The target is a bacterial phosphatase of the HAD (haloacid dehalogenase) family, and the binder is an 89-residue helical minibinder.

Target sequence: MGLAGDFQGILVDMDGVLLDTMSAHVDAWVRAGAALGLEIDEREIYRREGEKGEISARDFIKAAGMMLTKARVQTLLDTKQRYLAQLSRGMKAFPHAADLLRACQDRQLKIALVTGTSRAEWERIFPAELRPYLAATICGDDVLHGKPNPEPYMTAARLLGLQGWQCLAVENAPYGIESAKTAGCYVVGVRSYLSDEDLGQADRLVDDLAELIRLL

Starting binder: SQEDIEAAAIFEGKSQARAYGRALRALNQFFALMKNPKENPDFQRLKELVKKAKNGEATEEEKKEAGILANRVGKAAVKYFFEELEKER

Predicted structure:
Amino acid sequence: MGLAGDFQGILVDMDGVLLDTMSAHVDAWVRAGAALGLEIDEREIYRREGEKGEISARDFIKAAGMMLTKARVQTLLDTKQRYLAQLSRGMKAFPHAADLLRACQDRQLKIALVTGTSRAEWERIFPAELRPYLAATICGDDVLHGKPNPEPYMTAARLLGLQGWQCLAVENAPYGIESAKTAGCYVVGVRSYLSDEDLGQADRLVDDLAELIRLL
Amino acid sequence: SQEDIEAAAIFEGKSQARAYGRALRALNQFFALMKNPKENPDFQRLKELVKKAKNGEATEEEKKEAGILANRVGKAAVKYFFEELEKER
Repeated sequence: MGLAGDFQGILVDMDGVLLDTMSAHVDAWVRAGAALGLEIDEREIYRREGEKGEISARDFIKAAGMMLTKARVQTLLDTKQRYLAQLSRGMKAFPHAADLLRACQDRQLKIALVTGTSRAEWERIFPAELRPYLAATICGDDVLHGKPNPEPYMTAARLLGLQGWQCLAVENAPYGIESAKTAGCYVVGVRSYLSDEDLGQADRLVDDLAELIRLL
Repeated sequence: SQEDIEAAAIFEGKSQARAYGRALRALNQFFALMKNPKENPDFQRLKELVKKAKNGEATEEEKKEAGILANRVGKAAVKYFFEELEKER
């Protein structure tokens, strides 16, 4: 019996797991930083994936040695969002995203999406054909604390009527892995953008969704 | 942490055993966040049952009890987490 037999639910990240969207996020942050005269470390953007944008912006400003003000945080966020909107149109699901969701459904796993992205953005970019698979969706604005806090994954499990330890979680970033593990999930890390060094807290690593499907 | 890893290893060979190991690990991590593990008698009993299973001494009845306790303690822990979260609003 594969991994699916050990669980009753699966909690899946969107950016970098189902949707190939991280390059747009990275480009948007880097451009927004440059516009405000600050240099953002691209690796930190990948590592912080899933964190609330305000928190990321505050930390990027502090890391650059600039004075932390509400105006500077808001300007960075607004600028990042403006670039992201331009860069993210036409985004695609990763190969086998639909196959993964179908495989989970066939194995009677309840499916929830857990994303740091706002609900408005999720409604714009998440493919309509994938939505019927989801029993629940937790977006960034649905929680008080984002990744790496366990709240997003705890909330998703609760909406499925499950506890974290009954769930498999699929993540691509260390903050997301920490969030899911603290919620009690078994965590599969996908090497979509980061390597084993950054994903080492996951319980299992896979190269892509096809490999994950084979482990189910 | 080390106890959690060992408990999970005991249960990794079977579907039910893996669930118990995951439950214990999750509950240990969660109660560390809540700072109140010693005052939950169901949690203390669950820890005892996991130790018996680690030693090969758990009966089938005790394994079922562990599942029931893991579920009940987990529900209480989740309720506590969300109650504490509401205090921050």

The site runs from the target's Leu144 and His145, across a helix carrying Pro150, Glu151 and Met154, to a patch around Trp165, Gly184 and Tyr186 that adjoins Asp6 and Phe7. The binder meets it mainly with helices 2 and 4. All structures and binding effects described here are computed, not measured. Each candidate makes one or two replacements in the baseline, the best binder so far.

The first candidate combines R25T and A70H, and its predicted hold on the target is looser than the baseline's. In the starting binder, Arg25 of helix 2 forms a salt bridge with target Asp203, despite the like charge of target Lys181 nearby, while Ala70 of helix 4 grazes target Gln163 and Trp165. Threonine cannot keep that bridge and histidine adds bulk, but the variant has no reliable pose, and either could be responsible.

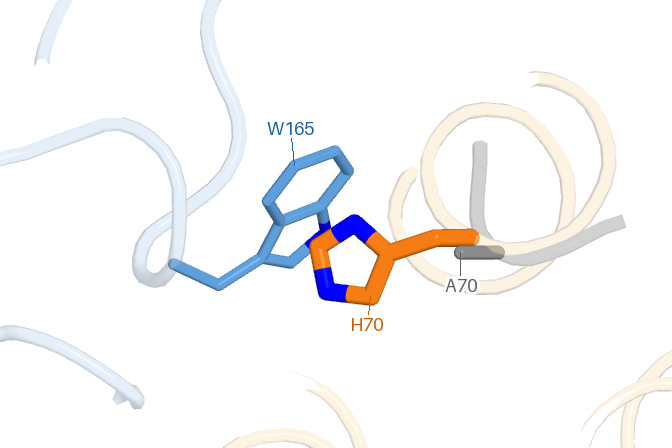
A70H overlaid on the baseline pose near target Trp165, with the old side chain gray, the new one orange and the target blue. In every panel, a dashed line is a polar contact in that particular model; the text follows the consensus of the predictions, so the two can differ.

The R25W and L85M form is predicted to perform worse than the baseline. Tryptophan gives up the charge that pairs with target Asp203, and flexible methionine replaces a helix 4 leucine resting on target Glu151. The new contacts are uncertain, and the two effects cannot be separated.

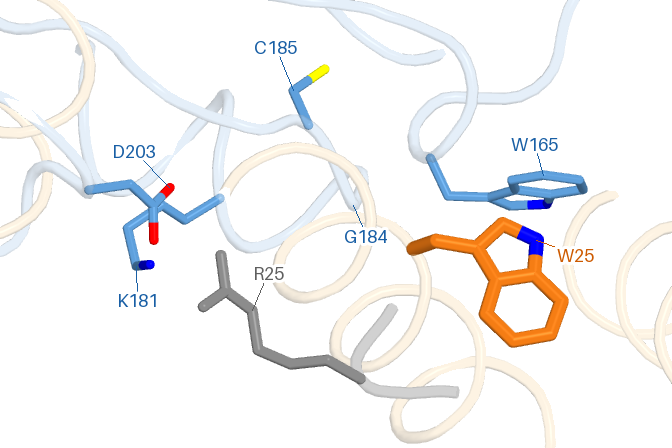
R25W overlaid on the baseline pose among target Trp165, Lys181, Gly184 and Asp203.

With F81M and E88D, the candidate is a weaker predicted binder than the baseline. On helix 4, Phe81 covers target Pro150, Glu151 and Met154, while Glu88 lies against target Leu144 and hydrogen-bonds to His145 beside it. No dependable pose emerges, so the cost could come from losing the ring, shortening the acid, or both.

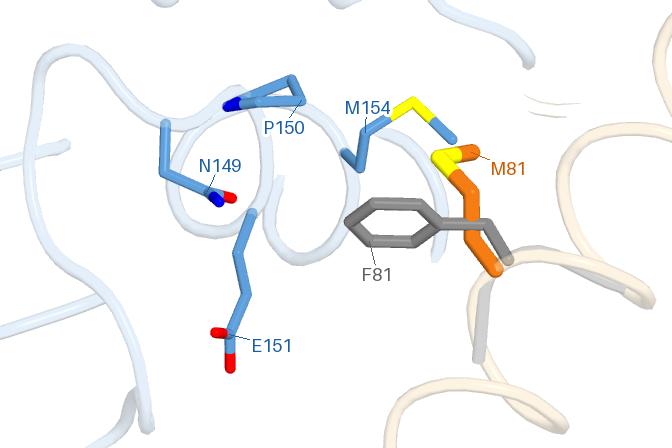
F81M superimposed on the baseline pose beside target Pro150, Glu151 and Met154.

Changing the binder by F81I alone impairs predicted binding. This variant cannot be placed with confidence either, but it isolates the position. Isoleucine is still hydrophobic, which suggests that the surface around target Pro150 and Met154 needs the reach and flat face of phenylalanine too.

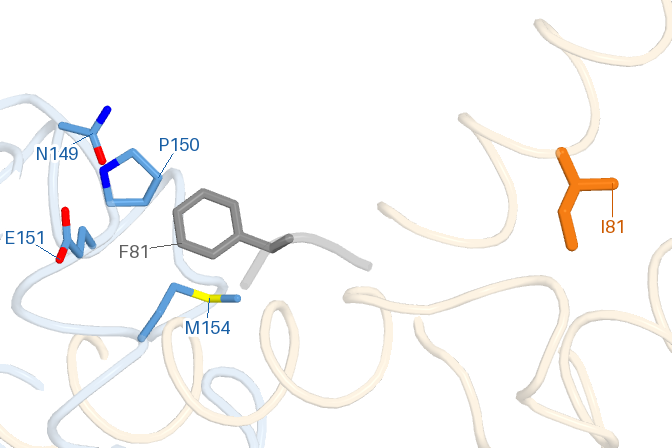
F81I overlaid on the baseline pose beside target Asn149, Pro150, Glu151 and Met154.

Pairing R22I with F82I loosens the modelled hold relative to the baseline. The binder's Arg22 lies against target Phe7 and Tyr186 and hydrogen-bonds to the backbone of target Trp165, while its Phe82 contacts target Met154, Thr155 and Arg158. Short, branched isoleucine may fail to span either gap, though there is no trustworthy pose to confirm this.

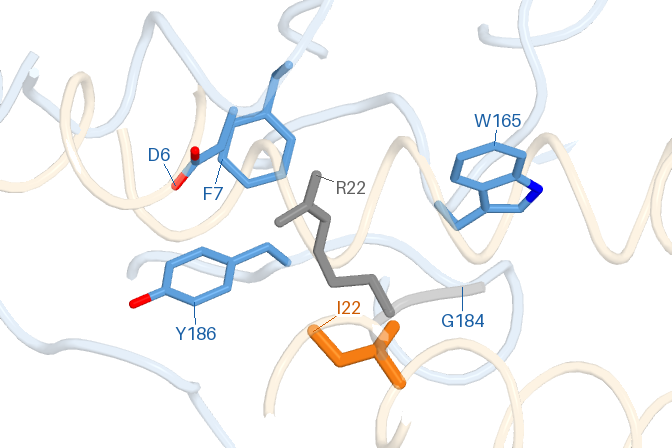
R22I superimposed on the baseline pose near target Asp6, Phe7, Trp165 and Tyr186.

The A76E form is predicted to perform far better than the baseline and takes its place. Neither alanine nor glutamate at this helix 4 position touches the target steadily. Elsewhere, binder Arg25 gains packing against target Phe7 and Tyr186, and binder Ala26 against target Trp165. Binder Ser15 loses its hydrogen bond to target Asp6, and binder Arg22 releases target Phe7 and the Trp165 backbone. Direct contacts do not explain the gain, which may reflect a change in how the helices sit.

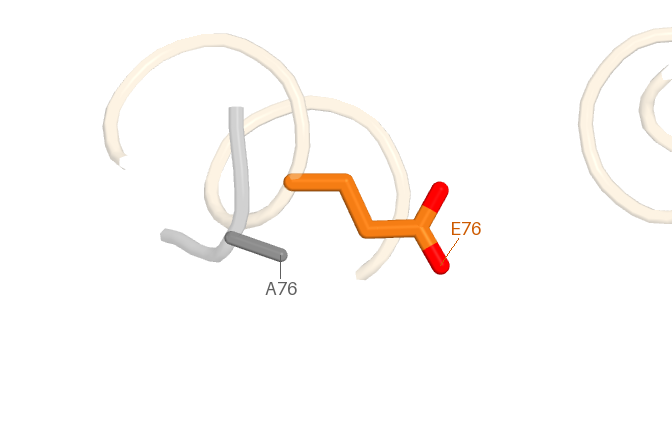
A76E, with no target residue close enough to be drawn.

The Q29R candidate, set against this new baseline, is a far weaker predicted binder. Gln29 of helix 2 fits against target Ala183 and Gly184, hydrogen-bonding to the former's backbone. Arginine keeps the glycine contact but bonds to the backbone of target Lys181 instead, and binder Arg25 loses contact with target Phe7. Another positive charge near that lysine is plausibly unwelcome.

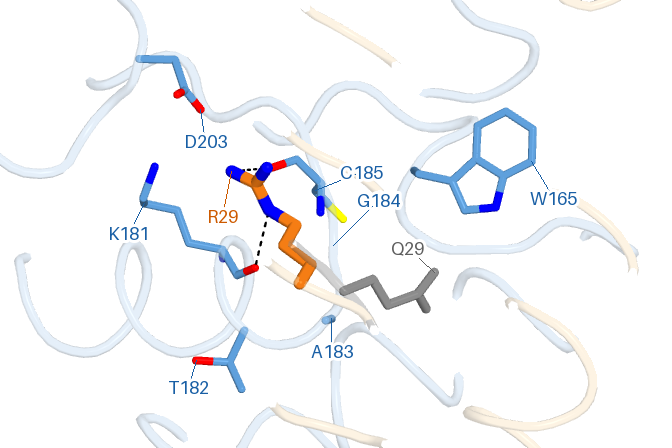
Q29R among target Lys181, Ala183, Gly184 and Asp203.

The replacement L85W brings a large impairment of computed binding. The binder's Leu85 nestles against target Leu144 and Glu151. Tryptophan may be too large for that space, although its own contacts cannot be assigned reliably.

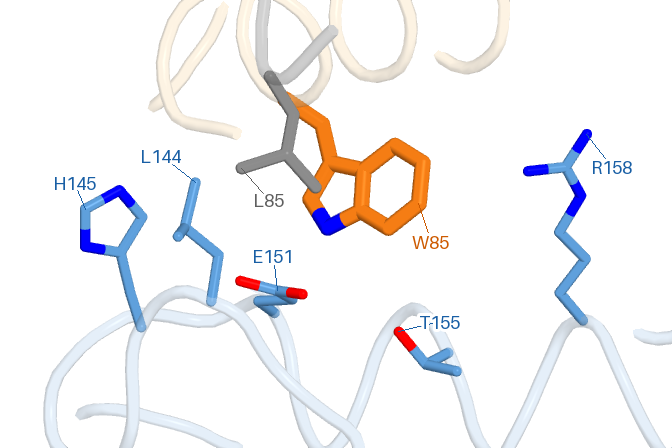
L85W overlaid on the baseline pose near target Leu144, His145 and Glu151.

With A26L and F81N, the predicted hold is far looser than the baseline's. Leucine adds bulk where binder Ala26 meets target Trp165, and asparagine puts a small polar group where the ring of binder Phe81 covered target Pro150 and Met154. Both are plausible liabilities, but the pose is unresolved and neither can be singled out.

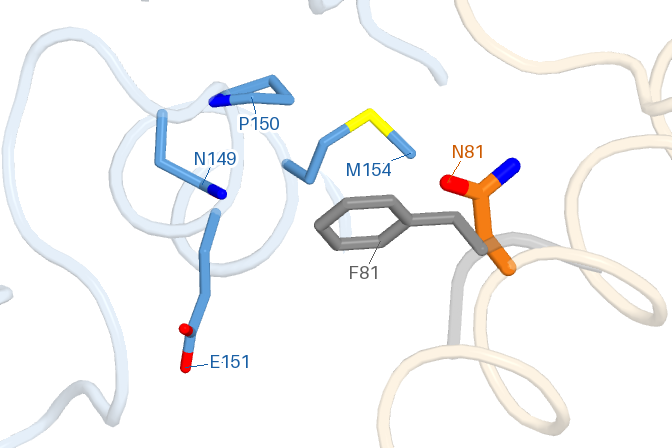
F81N superimposed on the baseline pose beside target Pro150, Glu151 and Met154.

The R18Q form performs better than the baseline in the predictions and is carried forward with A76E. Arg18 of helix 2 makes a salt bridge with target Asp6, whereas glutamine only brushes that residue and target Met1. Meanwhile, binder Arg25 gains a hydrogen bond to the backbone of target Asp6. A salt bridge can be worth little when water competes for both charges, so the trade may be favorable.

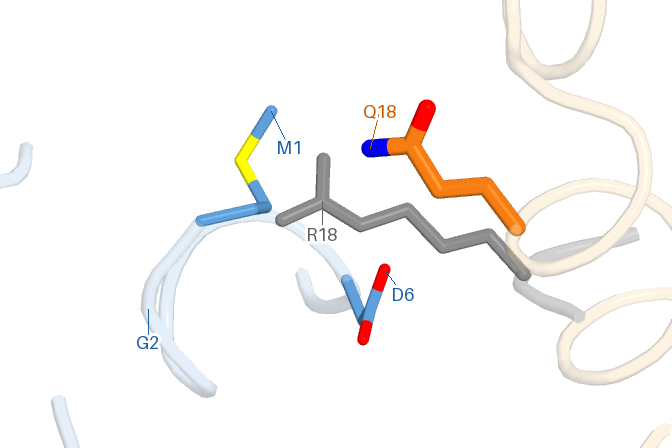
R18Q near target Met1, Gly2 and Asp6.

The L33Y candidate is a far weaker modelled binder than the baseline. Leu33 of helix 2 rests on target Met154, while tyrosine lies against target Pro150 and Thr182 instead. Binder Arg25 and Gln29 both lose hydrogen bonds to the target backbone, suggesting that the larger ring unsettles the helix.

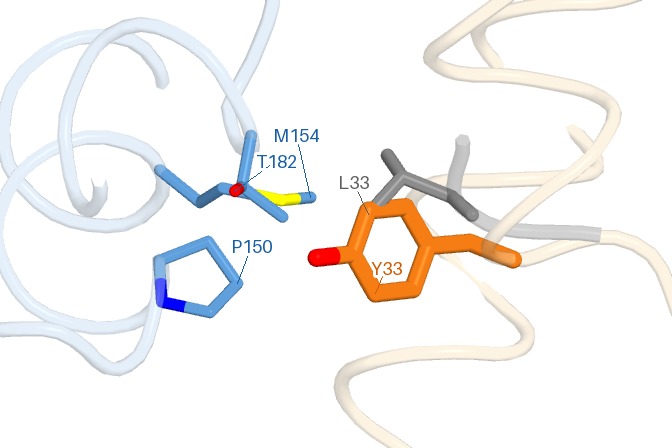
L33Y beside target Pro150, Met154 and Thr182.

Changing the binder by R22M and Q29M enhances predicted binding, and both join the baseline. Before the change, binder Arg22 forms a salt bridge with target Asp6 and bonds to the backbone of target Gly5; methionine there makes only glancing contact. At position 29, methionine trades hydrogen bonds to the backbone of target Gly164 and Trp165 for packing that covers target Ala183 as well as Gly184. Binder Lys14 takes over the bond to target Gly5. A flexible nonpolar chain may suit that patch of small residues, but the credit belongs to the pair.

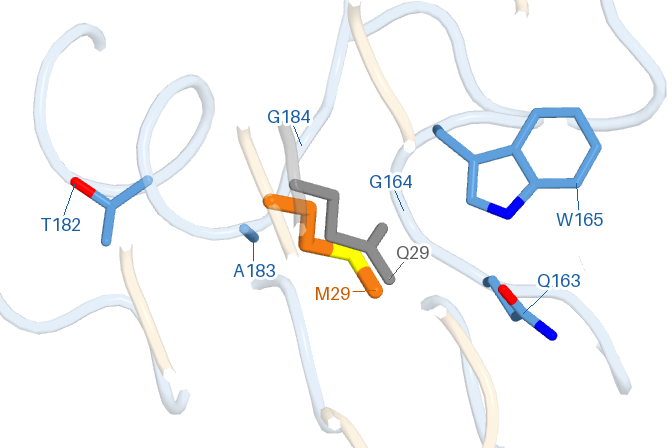
Q29M among target Gly164, Trp165, Ala183 and Gly184.

With I10F and A70V, the predicted hold is neither firmer nor looser, so the baseline stays. Both binder positions contact target Trp165 before and after, and the new phenylalanine on helix 1 also reaches target Gln8. Binder Arg25 gains target Gly184 but leaves the tryptophan, so gains and losses may cancel.

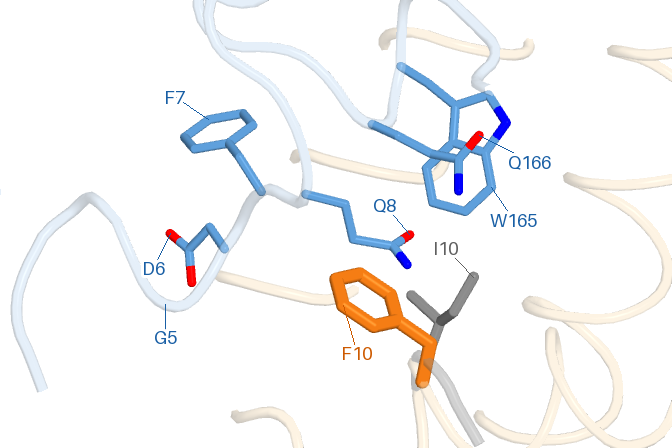
I10F near target Gln8, Trp165 and Gln166.

The A26F form is predicted to perform far worse than the baseline. Like alanine, phenylalanine contacts target Trp165, but binder Arg25 loses its packing there, and binder Lys14 and Asn71 each lose a hydrogen bond to the target. The ring probably wedges the surfaces apart, a reading consistent with the earlier candidate containing A26L.

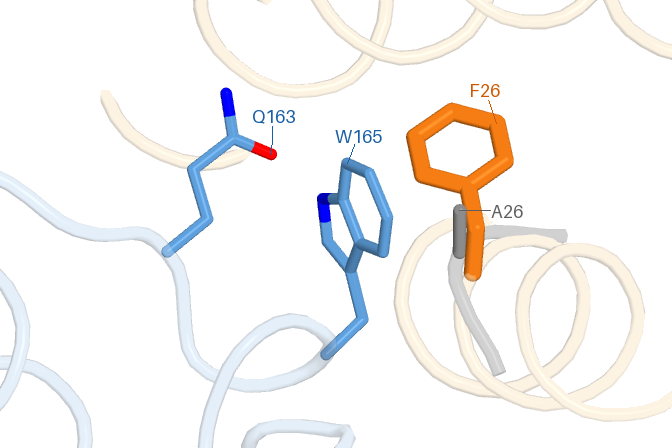
A26F beside target Gln163 and Trp165.

The A70E candidate is a far weaker predicted binder than the baseline. Glutamate keeps alanine's contact with target Trp165 and adds a hydrogen bond to it, and binder Phe30 also meets the ring. However, binder Phe11 and Arg25 lose their packing there, and binder Lys14 releases target Gly5. One new bond seemingly cannot pay for putting a charge into this nonpolar cluster.

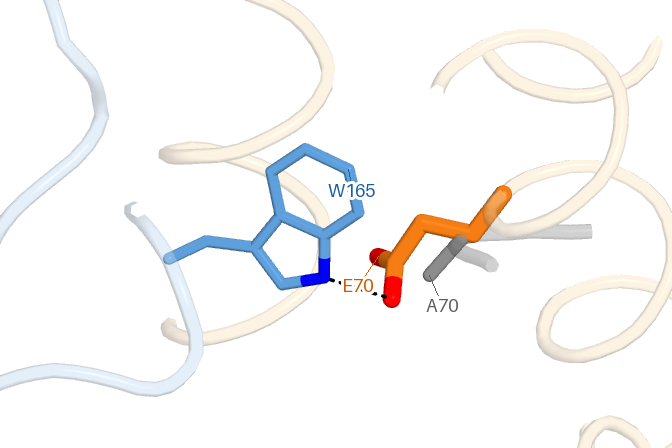
A70E beside target Trp165.

The replacements A32V and E88D have no net effect on computed binding and are not kept. Binder position 32 only grazes target Thr182 with either side chain. The shorter aspartate nearly withdraws from target Leu144 and His145, and binder Arg89 loses its salt bridge with target Glu151. These contacts may contribute little, which would point toward F81M as the liability in its earlier pairing with E88D.

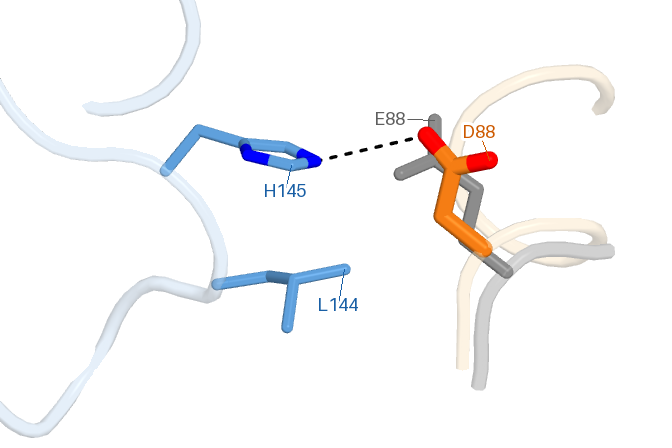
E88D near target Leu144 and His145.

The best design carries R18Q, R22M, Q29M and A76E. It is predicted to bind far better than the start, with a confidently modelled interface.

Final binder: SQEDIEAAAIFEGKSQAQAYGMALRALNMFFALMKNPKENPDFQRLKELVKKAKNGEATEEEKKEAGILANRVGKEAVKYFFEELEKER

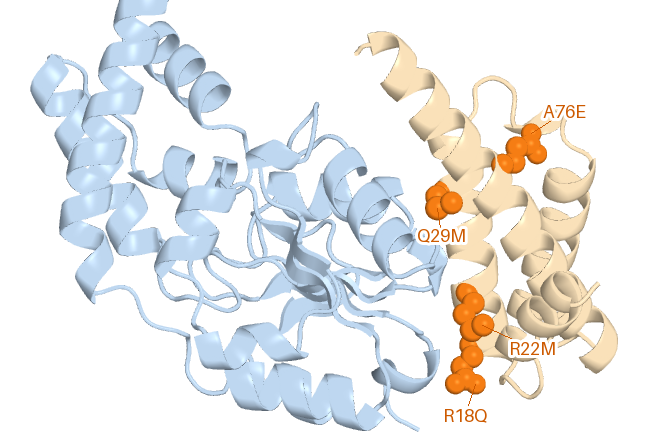
The final complex, with the target pale blue, the binder pale orange and the side chains that differ from the start as orange spheres.

The predictions favor a binder that fits two nonpolar patches closely. Around target Met154, the binder's Leu33, Val78, Phe81, Phe82 and nearby Leu85 carry the interface, with an aromatic ring preferred at 81 and leucine preferred to the larger aromatics tried at 33 and 85. Around target Trp165, the work falls to the binder's Ile10, Phe11, Arg25, Ala26 and Ala70, while its Asn71 hydrogen-bonds to target Gln163. Here the predictions favor a small residue at 26 and a small, uncharged one at 70. Arginine also looks worth keeping at 25, though it is only replaced in paired changes.

Elsewhere on the binder, they favor glutamine at 18, methionines at 22 and 29 together, and glutamate at 76, away from direct contact. They disfavor arginine at 29, and added bulk or charge that wins one local contact at the expense of its neighbors.